Fitting a helical minibinder to a DUF2241 protein

A binder that covers a mixed surface has two chemical jobs: it must fit closely against the greasy side chains, and it must compensate the polar groups for the water it displaces. The site considered here, on a DUF2241 domain-containing protein from Desulfonatronum thiosulfatophilum, poses both problems, with hydrophobic residues from helices and strands lying beside exposed backbone and charged side chains.

The target sequence, which may be one domain of the protein: MNAETELQTLIATMKPSLHAQPYVFCSIDEVVFARLPFIPLGTFHEPEGVTIIATREQASDSGLEFDMSWACVTLEVRSSLMAVGFLALITARLARTGISVKPVSAFQHDQLFVPW

The starting 93-residue minibinder: DDLDEELEELKKLLKKLKMNLKSIDDVAKQMAKAADNEDNKEDKEKRRRIYFKILKAFADLIADFIDEVEKEIEEAEEKEEKKEKKDKKDKKN

A model of the two together, with the target as the first chain:
Amino acid sequence: MNAETELQTLIATMKPSLHAQPYVFCSIDEVVFARLPFIPLGTFHEPEGVTIIATREQASDSGLEFDMSWACVTLEVRSSLMAVGFLALITARLARTGISVKPVSAFQHDQLFVPW
Amino acid sequence: DDLDEELEELKKLLKKLKMNLKSIDDVAKQMAKAADNEDNKEDKEKRRRIYFKILKAFADLIADFIDEVEKEIEEAEEKEEKKEKKDKKDKKN
């Protein structure tokens, strides 16, 4: 199966699934991260601090600061790191409709965060 | 032989695309019938609106792929027709 056929197959089988809760992105220091009373949806350690993805409720309950809320859409098709242009195609189409997107490519599925 | 296999694969792909489009359209229709919710009505309406926009964008994307695959099928069928006419002509000679 070549890259173009794989892309067509992913489009033919993908289904978006919207999470029920709004999410936020926070940048916190390592001490705050180590003491979080919850497990974030995702984390990424950066020189400036730890980026976490949490529900808005989790962040608010812990007194964390965030800028805006995001809806999380999981693409219900197995993520393919080899698929050429899958996320690029989807994010470009969403951008054409005025939807800003933060994509996160996880091992099993791709996630799309769009403004709430 | 190779052309027959390509045509059959394209028809299978087209069927999958149409099935996925119908599935997404059905979800969008169900979301359009959303019931009231007493708790945090504003967030529910925002979530419903975002979900509908996302589903429509995905449906439009799938529809574009359907159009592309239908074109590929038409081109393959035209090639098959020309090959059949050529084979008939060669047999007559």

All structures and binding effects here are computed rather than measured, so they may be mistaken.

The binder meets the target with two helices. On the first, L13, L17 and I24 follow the target from Q8 to P16, while binder N20 hydrogen-bonds to the backbone of that stretch. On the second, F58 sits among target M14, P16, L75 and I90, and binder D64 forms a salt bridge with target R93. Each mutant is compared with the parent, meaning the best design so far.

When introduced into the starting binder, I24M is predicted to improve binding. This first-helix position rests against target P16 both before and after, but contacts appear elsewhere: binder V27 joins it at P16, binder A57 meets target L94, and binder R47 hydrogen-bonds to the backbone of target W116. Unbranched, flexible methionine may let the helices settle more closely. This mutant becomes the parent.

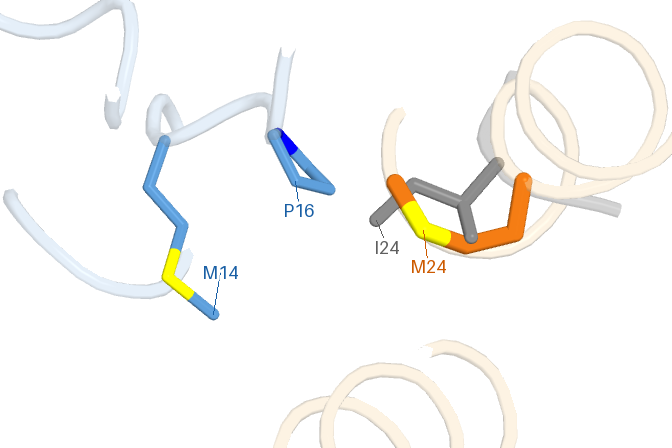
Binder I24M beside target M14 and P16, with the old side chain in gray, the new one in orange and target residues in blue. Here and below, any dashes link polar atoms that lie close in one sampled model; the text counts only contacts that most of the models share.

The Y51F change, on the second helix, is modelled as neutral for binding. Without its hydroxyl, the ring keeps target L18 and adds A71 and W116. Binder M31 and A34 also gain contacts, and binder E38 pairs with target R56. These additions bring no clear benefit, so the parent keeps tyrosine.

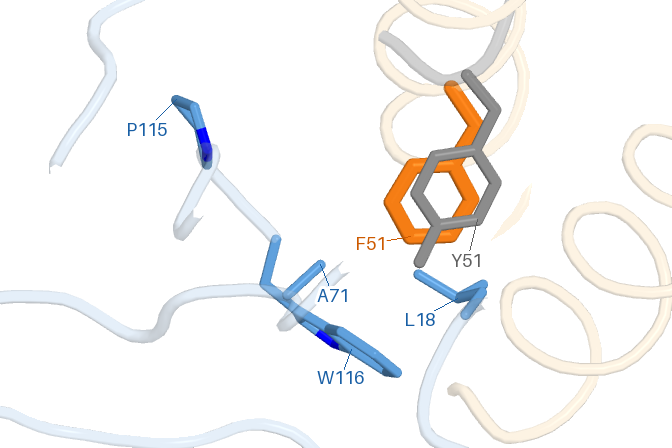
Binder Y51F with target L18, A71, P115 and W116.

For M24Q, the predicted binding outlook is negative. Glutamine loses methionine's hold on target P16 and finds no steady replacement, although binder M31 gains target L18. The two side chains are similar in length, which suggests that the proline ring needs a nonpolar partner. Methionine stays.

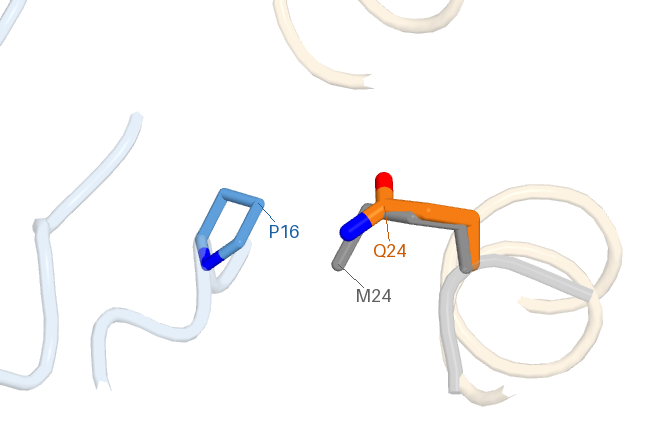
Binder M24Q next to target P16.

Introduced together on the second helix, F65E+E68Y have no clear effect on predicted binding. Binder F65 lies against target L7, Q8, I11 and L89, whereas glutamate touches I11 and hydrogen-bonds to Q8. Tyrosine at 68 removes a negative charge near target E4 but only grazes E4 and Q8. Losses and gains may cancel, or both may be small. Neither mutation is kept.

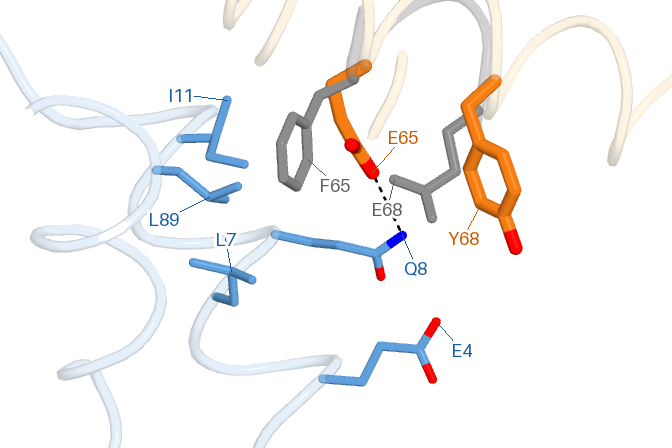
Binder F65E+E68Y with target E4, L7, Q8, I11 and L89.

The I62V change is expected to hurt binding. Isoleucine on the second helix presses against target M14, while valine, one carbon smaller, only brushes M14 and I11. Hydrophobic packing depends on close approach, and valine probably falls short. The parent retains I62.

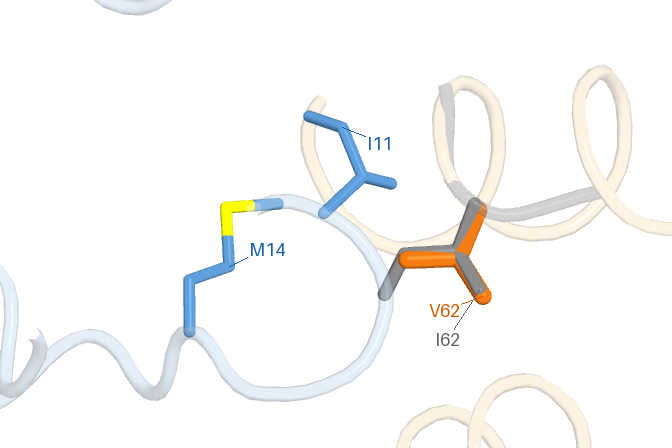
Binder I62V near target I11 and M14.

The computed outlook for V27L+F58V is likely neutral. Leucine at 27 loosens the first helix's contact with target P16. Valine at 58 keeps target M14 but gives up P16, L75 and I90. Elsewhere, binder N20 and S23 gain hydrogen bonds to target K15, which may help offset the lost packing. The parent is unchanged.

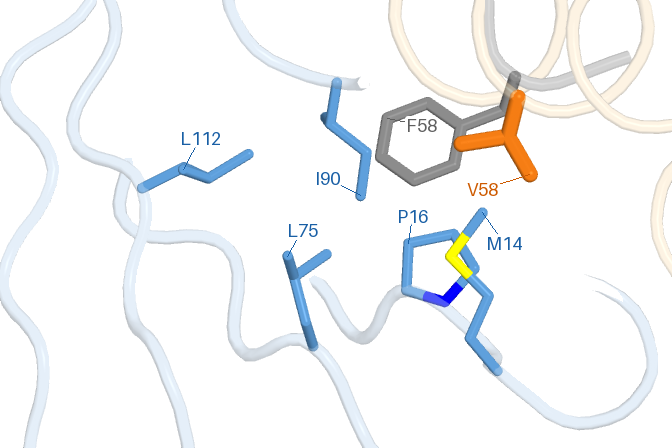
Binder F58V among target M14, P16, L75, I90 and L112.

On its own, F65T improves predicted binding. Threonine stays against target Q8 and I11 while releasing L7 and L89. New hydrogen bonds link binder E68 to target Q8 and binder E38 to target W116. Together with the tolerated glutamate in the earlier pair, this suggests that the ring is dispensable and that a small polar residue suits the neighbourhood of Q8. F65T is carried forward.

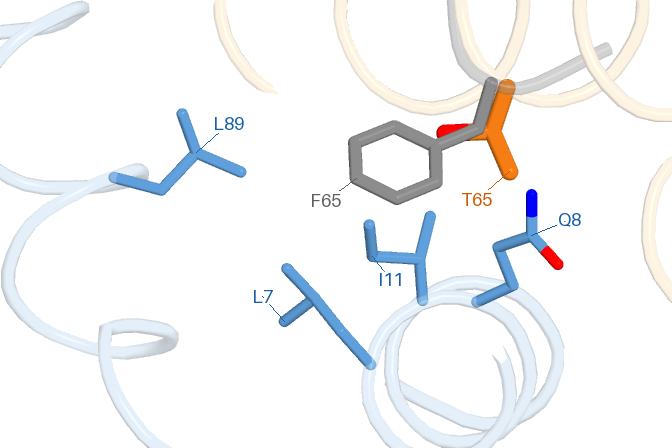
Binder F65T with target L7, Q8, I11 and L89.

The L17K change is predicted to hurt binding severely. In the parent, this first-helix leucine covers target I11 and A12. The mutant cannot be placed reliably on the target, so its contacts are unknown. Losing leucine's fit and bringing a charge to a nonpolar patch are both plausible costs. Leucine remains.

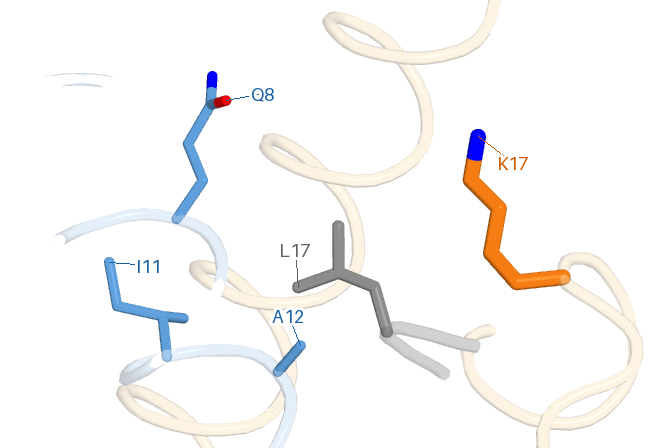
Binder L17K, laid onto the parent's pose, with target Q8, I11 and A12.

For V27Q+R47K, the modelled outlook is neutral. Glutamine at 27 lets go of target P16, while lysine at 47, on the second helix, keeps target W116 and adds L18. Binder D43 engages target R56 and W116, but binder E38 loses its hydrogen bond to W116 and binder K53 leaves target T97. The exchange looks roughly even, and the pair is not kept.

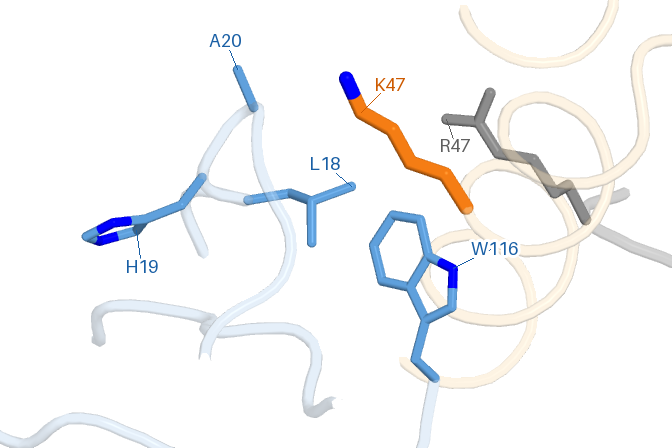
Binder R47K, with the parent laid onto the new pose, beside target L18, H19, A20 and W116.

Placed in the parent, L17A impairs predicted binding. Alanine still touches target A12 but no longer reaches I11. The loss spreads to the second helix, where L61 and T65 leave target I11, and binder I62 leaves target M14. Leucine seems to help seat both helices, and it is retained.

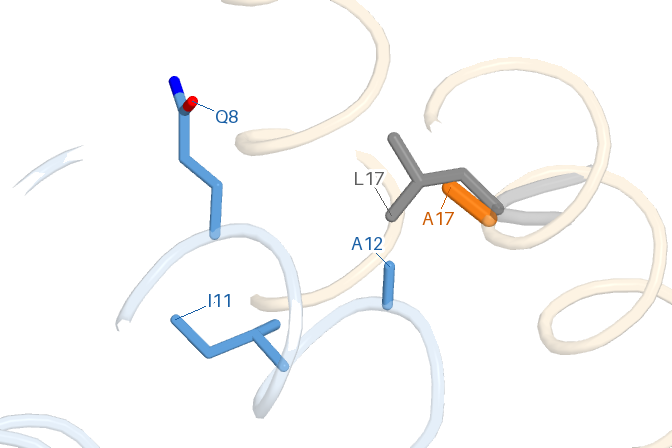
Binder L17A beside target Q8, I11 and A12.

The L17M change hurts computed binding by a large margin. Methionine contacts target Q8 and A12 instead of I11 and A12, and binder E68 loses its hydrogen bond to Q8. Hydrophobicity alone is apparently insufficient, and leucine's branched shape may be what fits I11. The contacts do not explain why methionine fares worse than alanine. L17 stays.

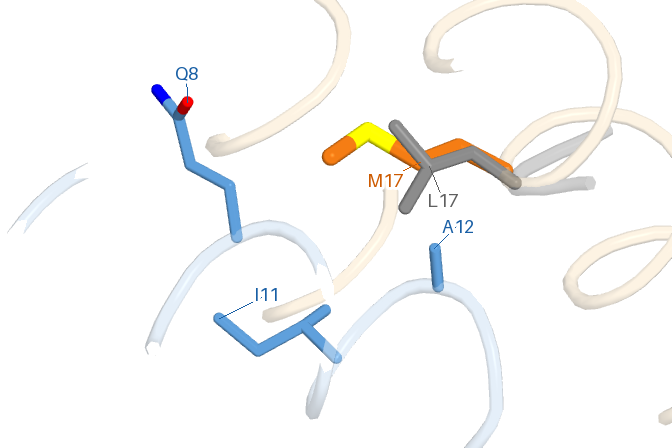
Binder L17M beside target Q8, I11 and A12.

The predicted outlook for A34V+E72Q is positive. On the first helix, alanine scarcely reaches target L18, whereas valine nestles against L18, A20 and W116, and binder M31 also meets L18. On the second, glutamine at 72 replaces a like-charge encounter with target E4 by a hydrogen bond to it, giving up one to target Q8. Fuller packing and reduced repulsion could both help, but neither mutation is tested alone. Both enter the parent.

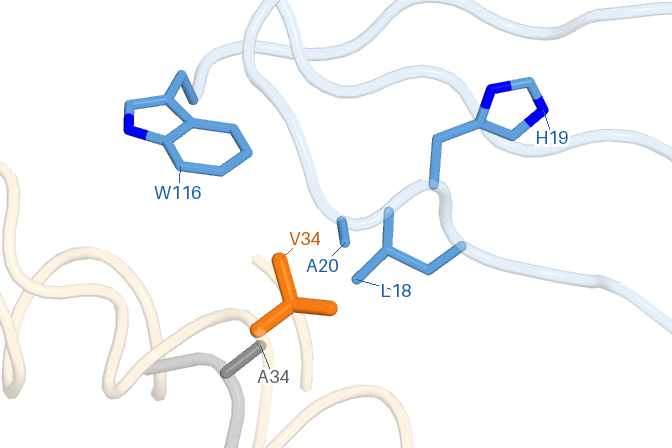
Binder A34V with target L18, H19, A20 and W116.

When introduced into this parent, L13Y is expected to impair binding. The first-helix tyrosine keeps leucine's contact with target Q8, hydrogen-bonds to its backbone and adds target A12. However, binder T65 and E68 both lose their contacts with Q8. The larger ring may gain its own contacts at the second helix's expense, and it is not adopted.

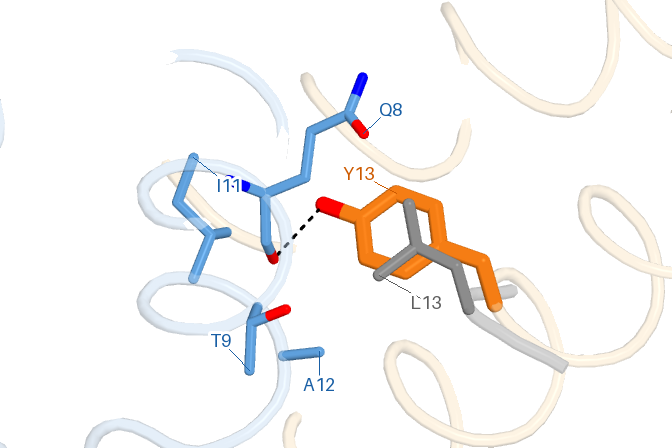
Binder L13Y with target Q8, T9, I11 and A12.

The I54L change is neutral for predicted binding. Isoleucine on the second helix spans target L94 and V114, while leucine keeps only L94. Moving the branch point seems tolerable here, but the parent keeps isoleucine.

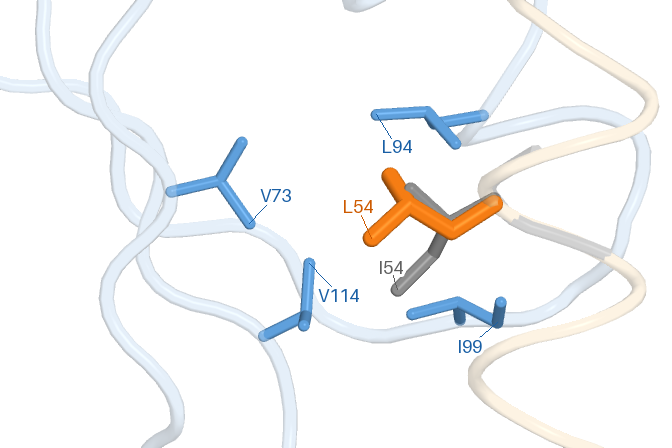
Binder I54L among target V73, L94, I99 and V114.

For I54Y+Q72Y, the computed outlook is negative. Tyrosine at 54 keeps target V114, trades L94 for I99 and hydrogen-bonds to the backbone of P115. Tyrosine at 72 preserves the hydrogen bond to target E4 and also leans against it. Binder Y51 and K53 lose target A71 and T97, respectively, though other contacts form. Added bulk may disturb the fit, but neither mutation can be singled out, and both are dropped.

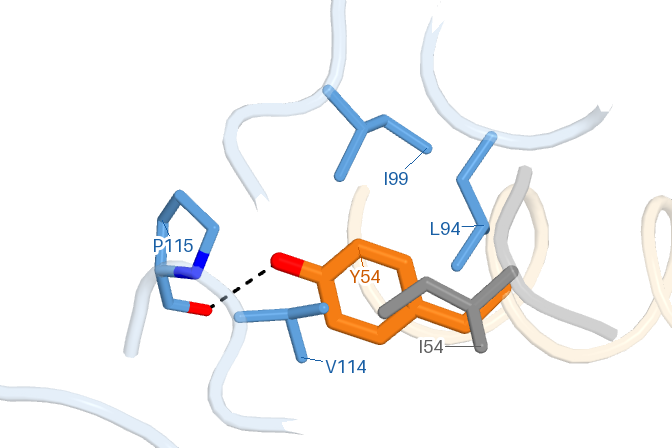
Binder I54Y with target L94, I99, V114 and P115.

Added to the parent, D39K+K89S have no appreciable effect on modelled binding. Reversing the charge at 39, in the binder's loop, removes a salt bridge with target R56. Position 89, far along the second helix, has no lasting target contact in either form. Binder K53 regains a hydrogen bond to the backbone of target T97. The parent stands.

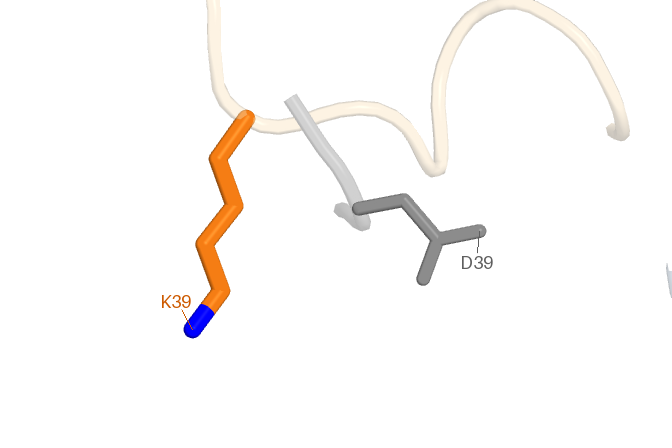
Binder D39K, with the parent laid onto the new pose and no target residue close enough to draw.

The D39N change is predicted to be neutral for binding. Uncharged asparagine also loses the salt bridge to target R56, here with no second mutation involved. That bridge probably contributes little, as is common when water competes for both charges. D39 stays.

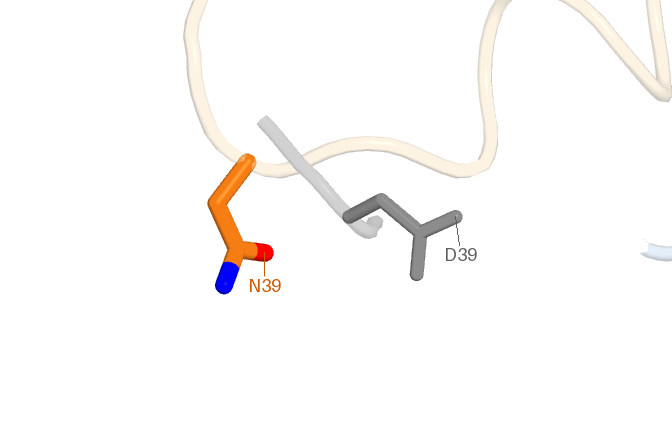
Binder D39N, with the parent laid onto the new pose and no target residue near enough to show.

The modelled outlook for L13A is negative. Alanine gives up leucine's packing against target Q8 and only skims A12, and binder E68 again loses its hydrogen bond to Q8. With both a smaller and a larger residue disfavored, this position appears to need about leucine's size. The parent keeps it.

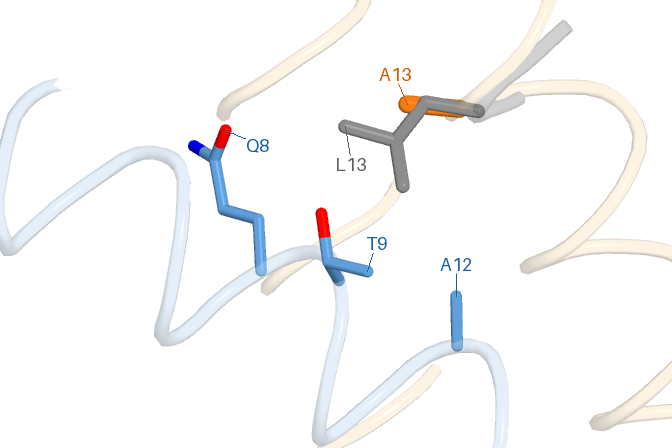
Binder L13A near target Q8, T9 and A12.

In combination, Q30L+F58V impair predicted binding. Leucine at 30, on the first helix, cannot make glutamine's hydrogen bonds to target S17 and the backbone of L18. Valine at 58 again holds only target M14, and binder V27 and M31 lose their packing, despite gains at binder D43 and R47. Because F58V is tolerated alongside V27L, suspicion falls on Q30L, but the parents differ and neither mutation is isolated. The pair is discarded.

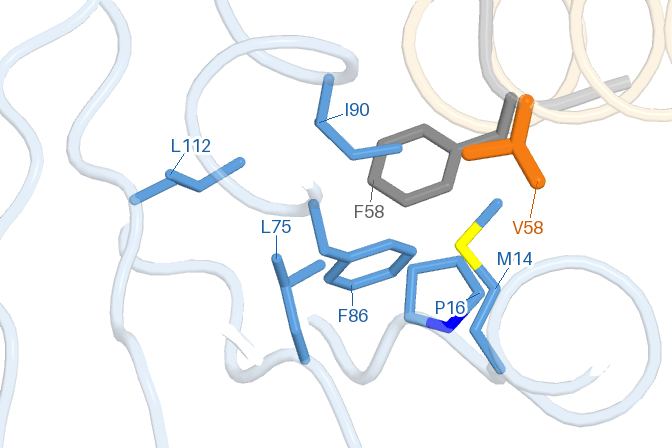
Binder F58V among target M14, P16, L75, F86, I90 and L112.

The best design overall is I24M+A34V+F65T+E72Q. It is predicted to bind far better than the starting binder, and its interface is modelled with confidence.

Its sequence: DDLDEELEELKKLLKKLKMNLKSMDDVAKQMAKVADNEDNKEDKEKRRRIYFKILKAFADLIADTIDEVEKQIEEAEEKEEKKEKKDKKDKKN

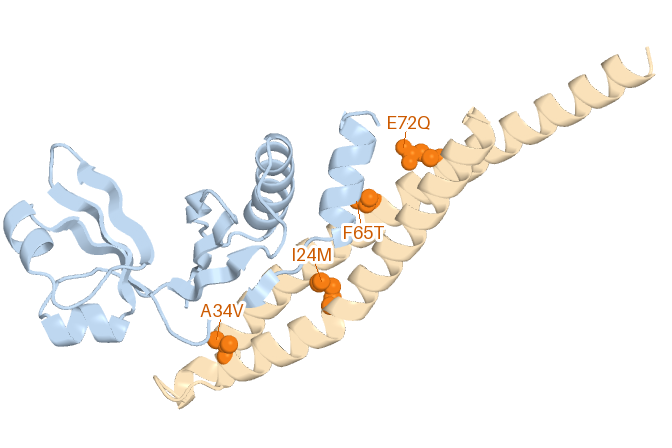
The whole final complex, with the target in pale blue, the binder in pale orange and side chains that differ from the start as orange spheres.

Against this target, the predictions favor closely fitted aliphatic side chains along Q8, I11, A12 and M14: leucine at binder positions 13 and especially 17, and isoleucine at 62. Target P16 is best served by methionine at binder 24. Binder 54 accepts isoleucine or leucine, and 51 either tyrosine or phenylalanine. Binder F58 covers a broad hydrophobic patch, though the need for its ring is unproven.

Around that packing, the favored design uses the amides of N20 and Q30 to meet the target's backbone, although neither is tested alone. Threonine is preferred to phenylalanine at binder 65. Valine at 34, against target L18 and W116, is favored jointly with uncharged glutamine at 72, beside target E4, while the loop's salt bridge appears optional. The predictions argue against replacing binder L17, shortening L13 or I62, putting glutamine at 24 or tyrosine at 13, and pairing I54Y with Q72Y or Q30L with F58V. An added contact is not enough to make a mutation favorable, so each one is best judged by what happens to its neighbours as well.